# Reading substitutions in a minibinder against a Microbacterium protein

The target is the pyridoxamine 5'-phosphate oxidase N-terminal domain-containing protein from Microbacterium.

Target sequence: MTIDASDRAAVAHFVRVCGSGVVATVGRDGAPQVAHIALTATDEGVLVFDAASDSREARSIRERPHVAVAVTGADTSVQLEGRARITRDEERWRLGEACSERFPGSRALDAGFEIIAVDVHGVRIHDASEHPPRVIDAAWT

Starting minibinder: SVLEIILEASDSLAEIAKKASQAASIVKLAQRLGMDASAEFTKDGKIRITFSGSLSKEMMEKFLAFQIARLKGRGIDAIMREREPRRRQ

Every structure and binding outcome here comes from computation, and none from experiment.

## K18Y

What verdict describes the predicted effect of K18Y on binding? Improvement. Binder K18, in the first helix, rests against target Q79 alone, while tyrosine also reaches target S77 and H126. Binder Q22 gains a hydrogen bond to target S77, although binder E15 and the backbone of A14 lose theirs to Q79. The broad ring probably covers these target strands better than a thin, flexible lysine. This mutant becomes the parent sequence, on which the next is built.

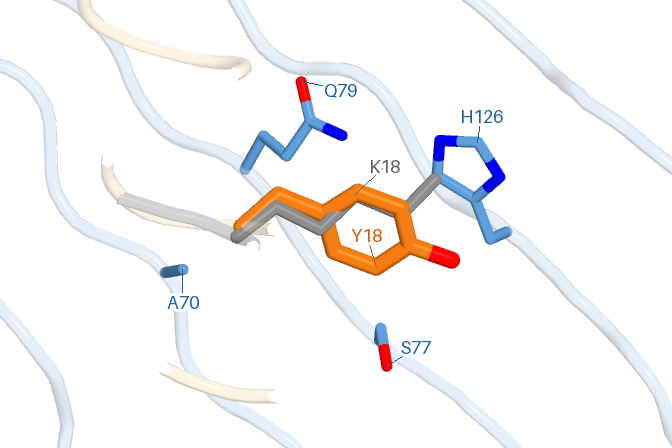
K18Y is shown with the old side chain in gray, the new one in orange, and target A70, S77, Q79 and H126 in blue. Only one of the repeated predictions is pictured each time, with dashes for its possible hydrogen bonds; the discussion ignores those that don't recur across predictions.

## L13M/Y18L

Is L13M/Y18L predicted to be better, worse or a tie? Far worse. In the parent sequence, binder L13 nestles against target A24, V26, H66, V67 and A68, a largely nonpolar patch, and binder Y18 lies over target Q79 and its neighbours. The mutant cannot be placed on the target with confidence. Losing the branched leucine, the aromatic ring or both could be responsible, and neither substitution is kept.

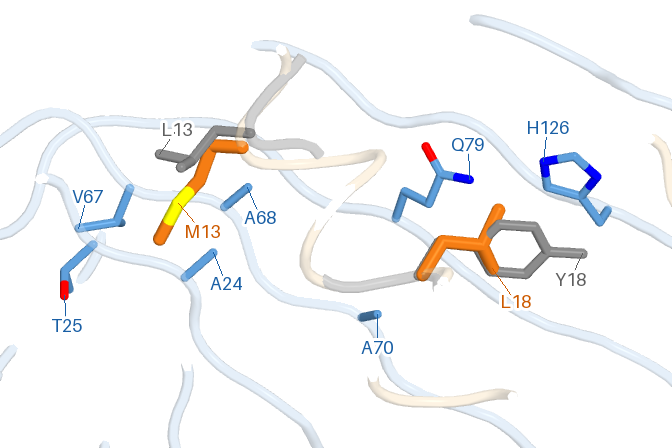
L13M/Y18L is laid onto the parent's pose, near target A24, V67, A68, Q79 and H126.

## A24V

Does predicted binding survive A24V intact? Yes, and it improves greatly. Binder A24, further along the first helix, makes no lasting contact, whereas valine reaches target H36. Binder L13 also picks up target P32, and the backbone of binder A14 regains its hydrogen bond to target Q79. Valine's extra methyl groups plausibly fill a gap and help seat the whole helix. A24V joins the parent sequence.

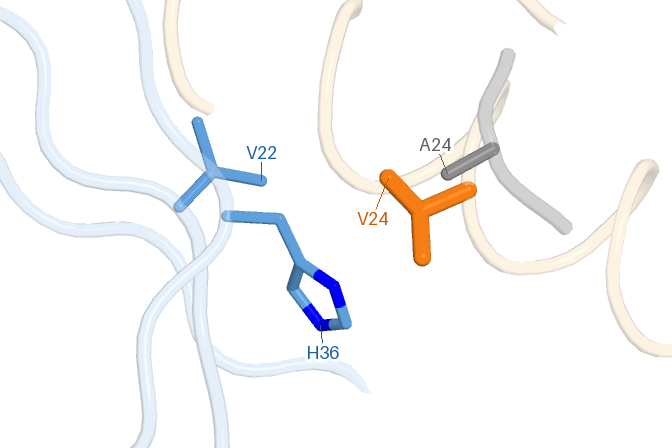
A24V is shown beside target V22 and H36.

## L13W/Y18H

How would you sum up the predicted effect of L13W/Y18H? A steep decline. The parent's L13 fits its nonpolar patch, and its Y18 now hydrogen-bonds to target H126 as well as lying against it. The mutant yields no trustworthy bound arrangement. Tryptophan may be too bulky, or histidine too short to stand in for tyrosine, but this pair cannot separate those possibilities. The parent sequence stays.

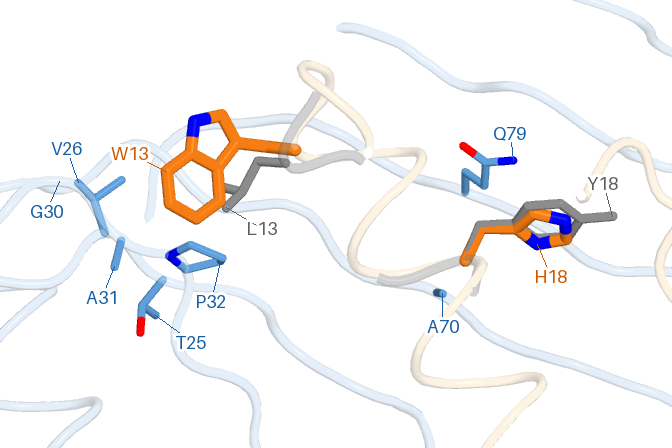
L13W/Y18H is shown with target T25, V26, P32, A70 and Q79.

## F41L/G73R

Better, worse or a tie: what is the prediction for F41L/G73R? Far better. On the binder's second strand, F41 touches target V34, and leucine adds target P32. In the second helix, binder G73 only grazes target P133. Arginine packs against that proline and hydrogen-bonds to target H131 and the backbone of A128 and E130. Binder R74 also gains a salt bridge to target D75, while binder Q22 loses its hydrogen bond to target T72.

A long side chain reaching the target loop looks helpful, but so does the leucine's fit, and neither can take the credit alone. Both enter the parent sequence.

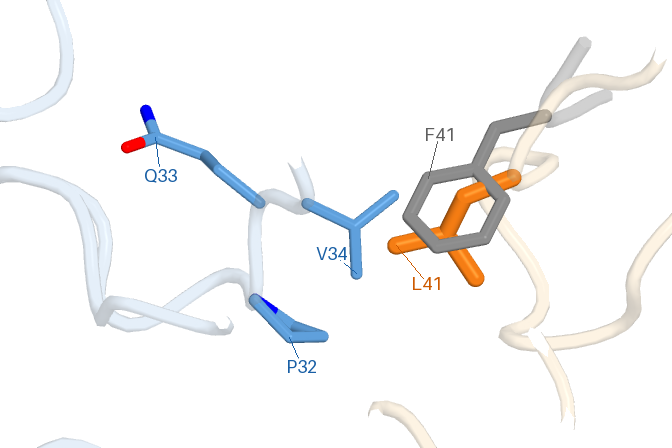
F41L is shown beside target P32, Q33 and V34.

## R74Y

Does predicted binding come through R74Y intact? No, it weakens. Binder R74 pairs with the negative charge of target D75 and leans on target A128. Tyrosine keeps the A128 contact and hydrogen-bonds to the D75 backbone, but cannot form the salt bridge. Binder R73 also lets go of target P133 and the E130 backbone. The positive charge seems to suit this spot and may help position its neighbour, so R74 is retained.

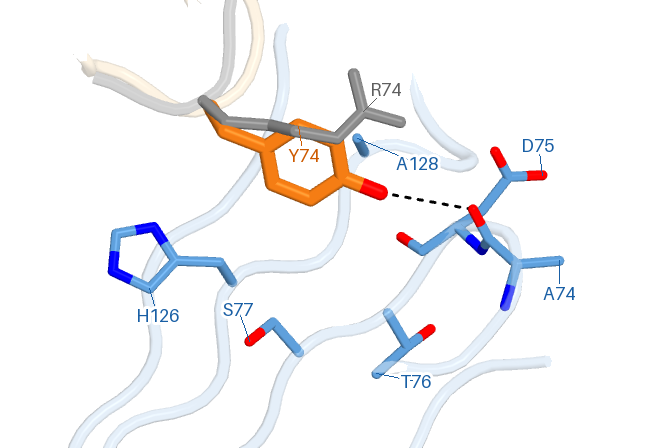
R74Y is shown among target A74, D75, T76, S77, H126 and A128.

## S10D

What effect is S10D predicted to have on binding? None, or close to it. Binder position 10 lies in a loop, where neither serine nor aspartate holds a steady contact with the target. Binder Q22 recovers its hydrogen bond to target T72 with no evident benefit. The new charge probably sits too far from the target to matter, and the parent sequence keeps S10.

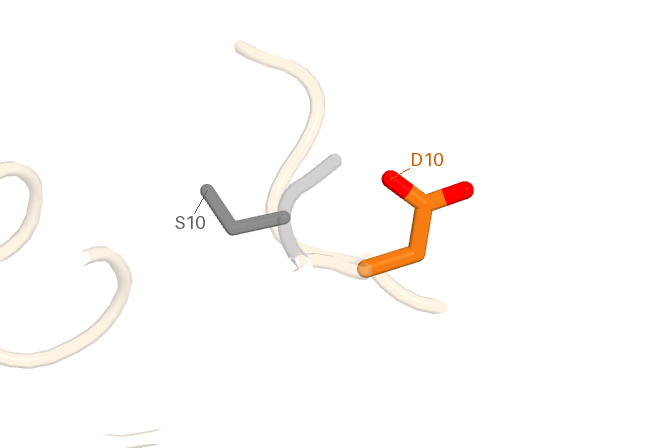
S10D is shown with no target residue near enough to be drawn.

## L13E/Y18V

Would you expect L13E/Y18V to bind better, worse or equally well? Far worse, by prediction. The mutant has no reliable pose from which to read new contacts. Glutamate would bring a charge into the nonpolar patch that binder L13 occupies, and valine would lack the reach of binder Y18 toward target S77 and H126. Either could be costly, and the parent sequence is unchanged.

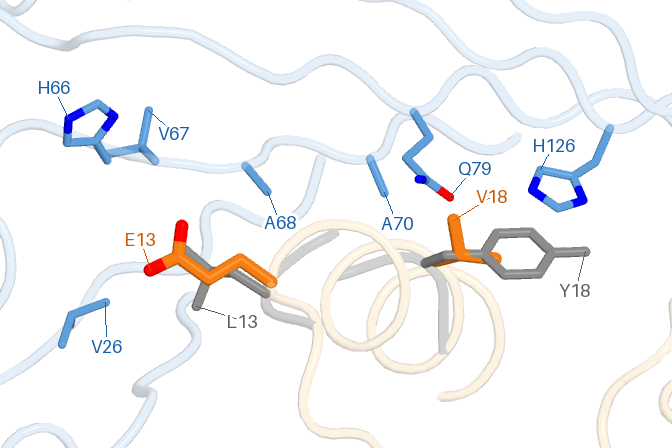
L13E/Y18V is laid onto the parent's pose, near target V26, H66, A68, Q79 and H126.

## L13W

Does modelled binding survive L13W on its own? No, it weakens sharply. Binder L13 touches target A24, T25, V26, P32, H66, V67 and A68, while tryptophan keeps only V26 and H66. The larger side chain thus reaches less of the patch, which suggests that shape matters here as well as hydrophobicity. This substitution could also account for the decline of L13W/Y18H, leaving the effect of Y18H unknown. Leucine stays.

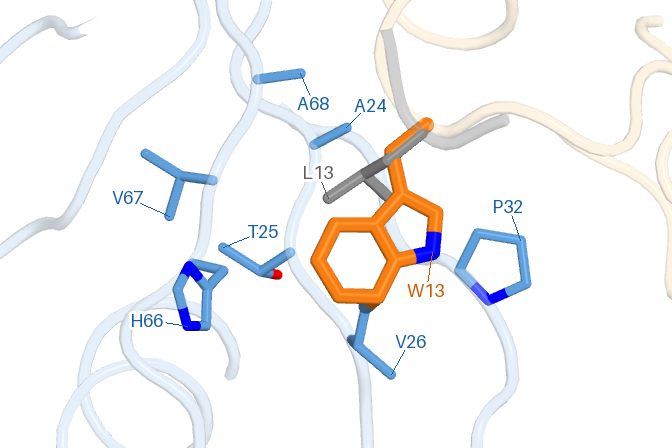
L13W is shown against target A24, T25, V26, P32, H66, V67 and A68.

## S21D/V24A

What, briefly, is the predicted consequence of S21D/V24A? A large decline. Binder S21 sits against target V22 and A70 and hydrogen-bonds to target T72. Aspartate keeps all of this and adds a bond to the T72 backbone. Alanine at binder position 24, however, loses target H36. Also gone are the packing of binder L13 on target P32 and of binder A14 on target E81, and the hydrogen bond from binder Y18 to target H126.

Undoing the favorable A24V probably explains part of the loss. Burying a charge at position 21 may add to it, but S21D is not tested alone. Neither is carried forward.

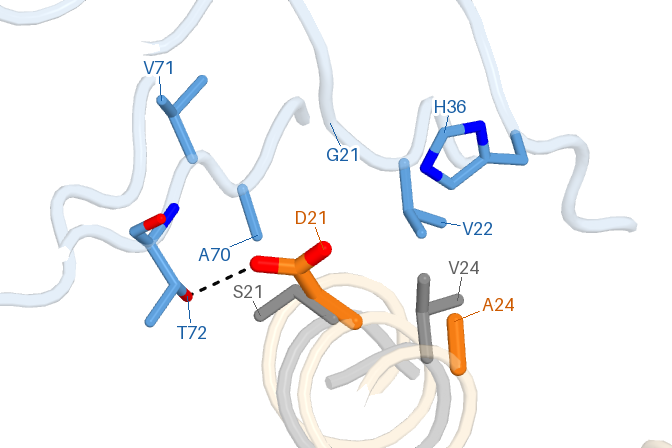
S21D/V24A is shown with target V22, H36, A70 and T72.

## K28N

Does K28N come out better, worse or tied in predicted binding? Roughly tied. Binder K28, in the first helix, only brushes target S20 and H36, and the shorter asparagine makes no persistent contact. So light a touch apparently contributes little. The parent sequence keeps K28.

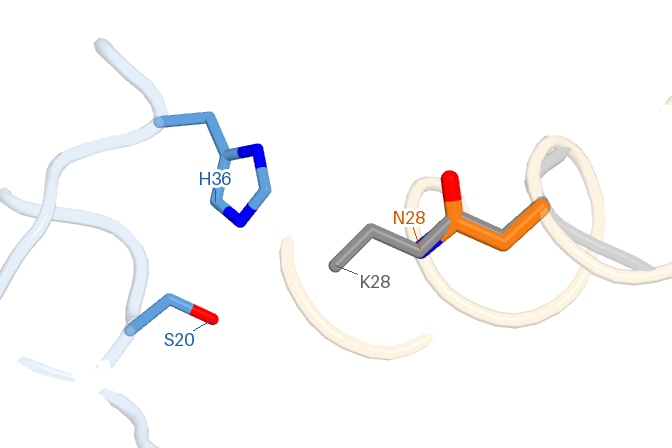
K28N is shown near target S20 and H36.

## A20R/V24I

Is binding expected to survive A20R/V24I intact? No, it is predicted to weaken greatly. Binder A20 tucks against target V22 and V34, and binder V24 meets target H36, but the mutant finds no convincing placement. Arginine would put a long, charged side chain where a methyl group fits between valines, which makes it the likelier culprit. Isoleucine could also crowd H36, so the blame remains unsettled. Both are set aside.

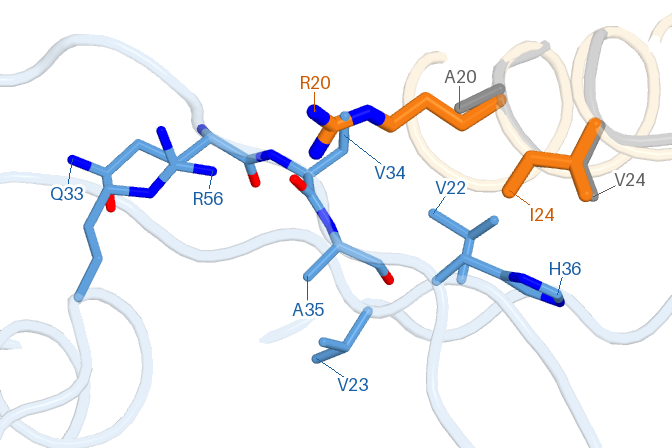
A20R/V24I is laid onto the parent's pose, near target V22, V34, H36 and R56.

## R73K

Which word fits the predicted effect of R73K? Negligible. Binder R73 hydrogen-bonds to target H131 and the backbone of A128 and E130, and lies against P133. Lysine retains only the proline contact. Those hydrogen bonds therefore seem dispensable, and what the two residues share, a long chain and a positive charge, may be enough. R73 remains in the parent sequence.

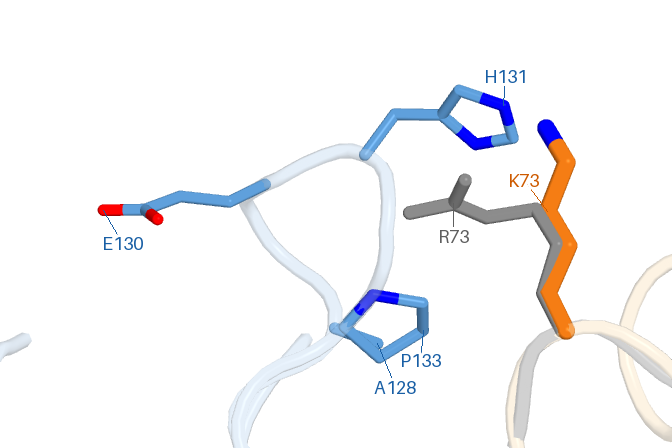
R73K is shown beside target A128, E130, H131 and P133.

## A14K/Q22H

How would you tag the predicted binding of A14K/Q22H: better, worse or a tie? About a tie. Like binder A14, lysine rests on target Q79 and E81. It adds a salt bridge to E81 but also approaches the like charge of target R124. Histidine keeps binder Q22's hydrogen bond to target S77 and adds packing on target T72. Attraction and repulsion may cancel, as may the effects of the two substitutions. The parent sequence stands.

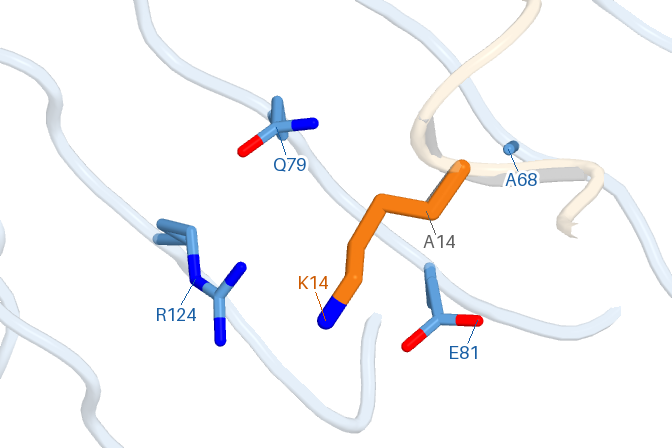
A14K is shown with target A68, Q79, E81 and R124.

## K28S

Does predicted binding survive K28S? Yes, essentially intact. Serine gives up binder K28's glancing contact with target S20 and H36 and forms nothing steady in its place. As with asparagine, this suggests a position at the rim of the interface. The substitution is not adopted.

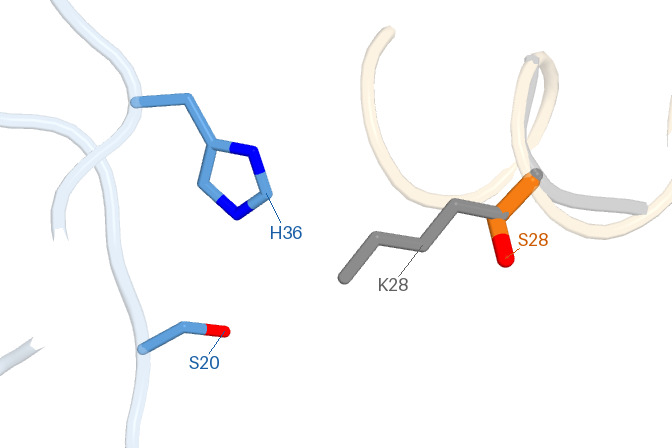
K28S is shown near target S20 and H36.

## A17Y

How would you describe the computed effect of A17Y on binding? A severe decline. Binder A17 sits against target A68 and V69, in the middle of the helix face that meets the target. With tyrosine there, no dependable complex emerges. The likely reason is space: a ring in place of a methyl group would push the helix off the target strands. A17 stays.

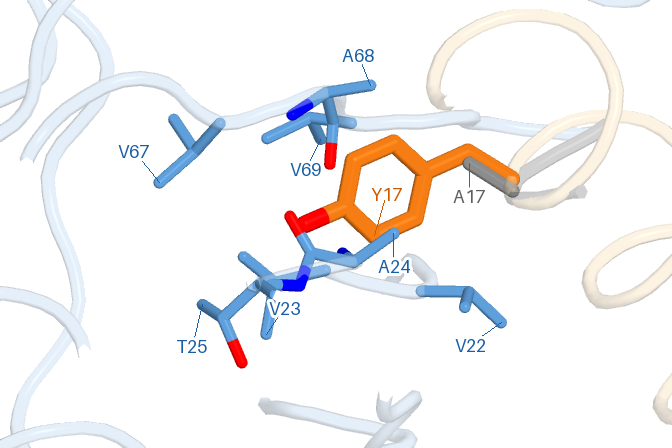
A17Y is laid onto the parent's pose, near target V22, A24, V67, A68 and V69.

## K28Q

Is the prediction for K28Q better, worse or a tie? Close to a tie. Binder K28 skims target S20 and H36, and glutamine only skims H36. Lysine, asparagine, serine and glutamine all fare alike here, presumably because none engages the target firmly. The parent sequence is kept.

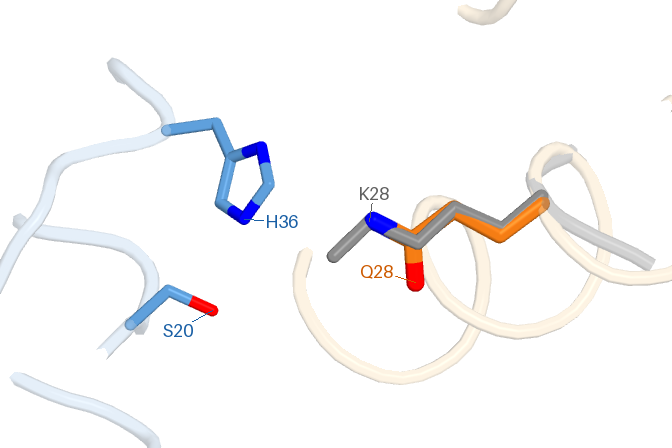
K28Q is shown near target S20 and H36.

## What this target wants from a binder

The best design in the series carries K18Y/A24V/F41L/G73R. It is predicted to bind far better than the start, and its interface is modelled with confidence.

Final sequence: SVLEIILEASDSLAEIAYKASQAVSIVKLAQRLGMDASAELTKDGKIRITFSGSLSKEMMEKFLAFQIARLKRRGIDAIMREREPRRRQ

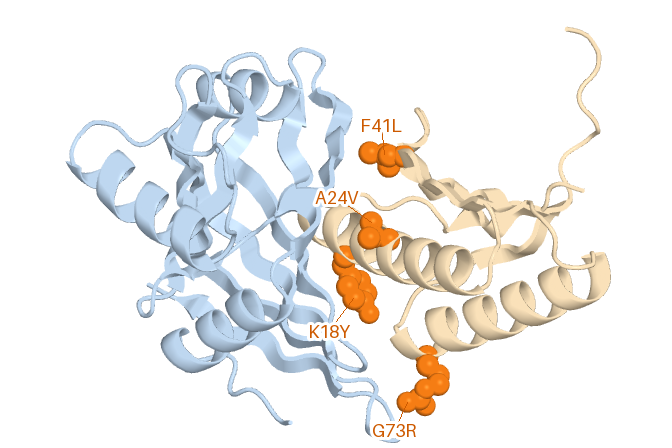
The final complex is shown with the target in pale blue, the binder in pale orange, and the side chains that differ from the start as orange spheres.

The predictions favor a first helix whose side chains closely match the target's strands in size. Binder position 13 suits leucine, in the nonpolar patch around target V26 and V67. Small residues suit the close approach at binder positions 17, 20 and 21, though only 17 is tested alone. Tyrosine at binder position 18 covers target S77, Q79 and H126, and valine at 24 reaches target H36.

Beyond that helix, they favor binder L41 against target P32 and V34, together with arginine or lysine at binder position 73 against target P133. Binder R74 supplies a positive partner for target D75. Binder positions 10 and 28 accept the polar substitutions tried, and A14K/Q22H is tolerated as a pair.

The predictions argue against large rings at binder positions 13 and 17, alanine at 24, and trading the salt bridge at 74 for tyrosine. Charges at 13, 20 and 21 also look risky, although that evidence comes only from paired substitutions.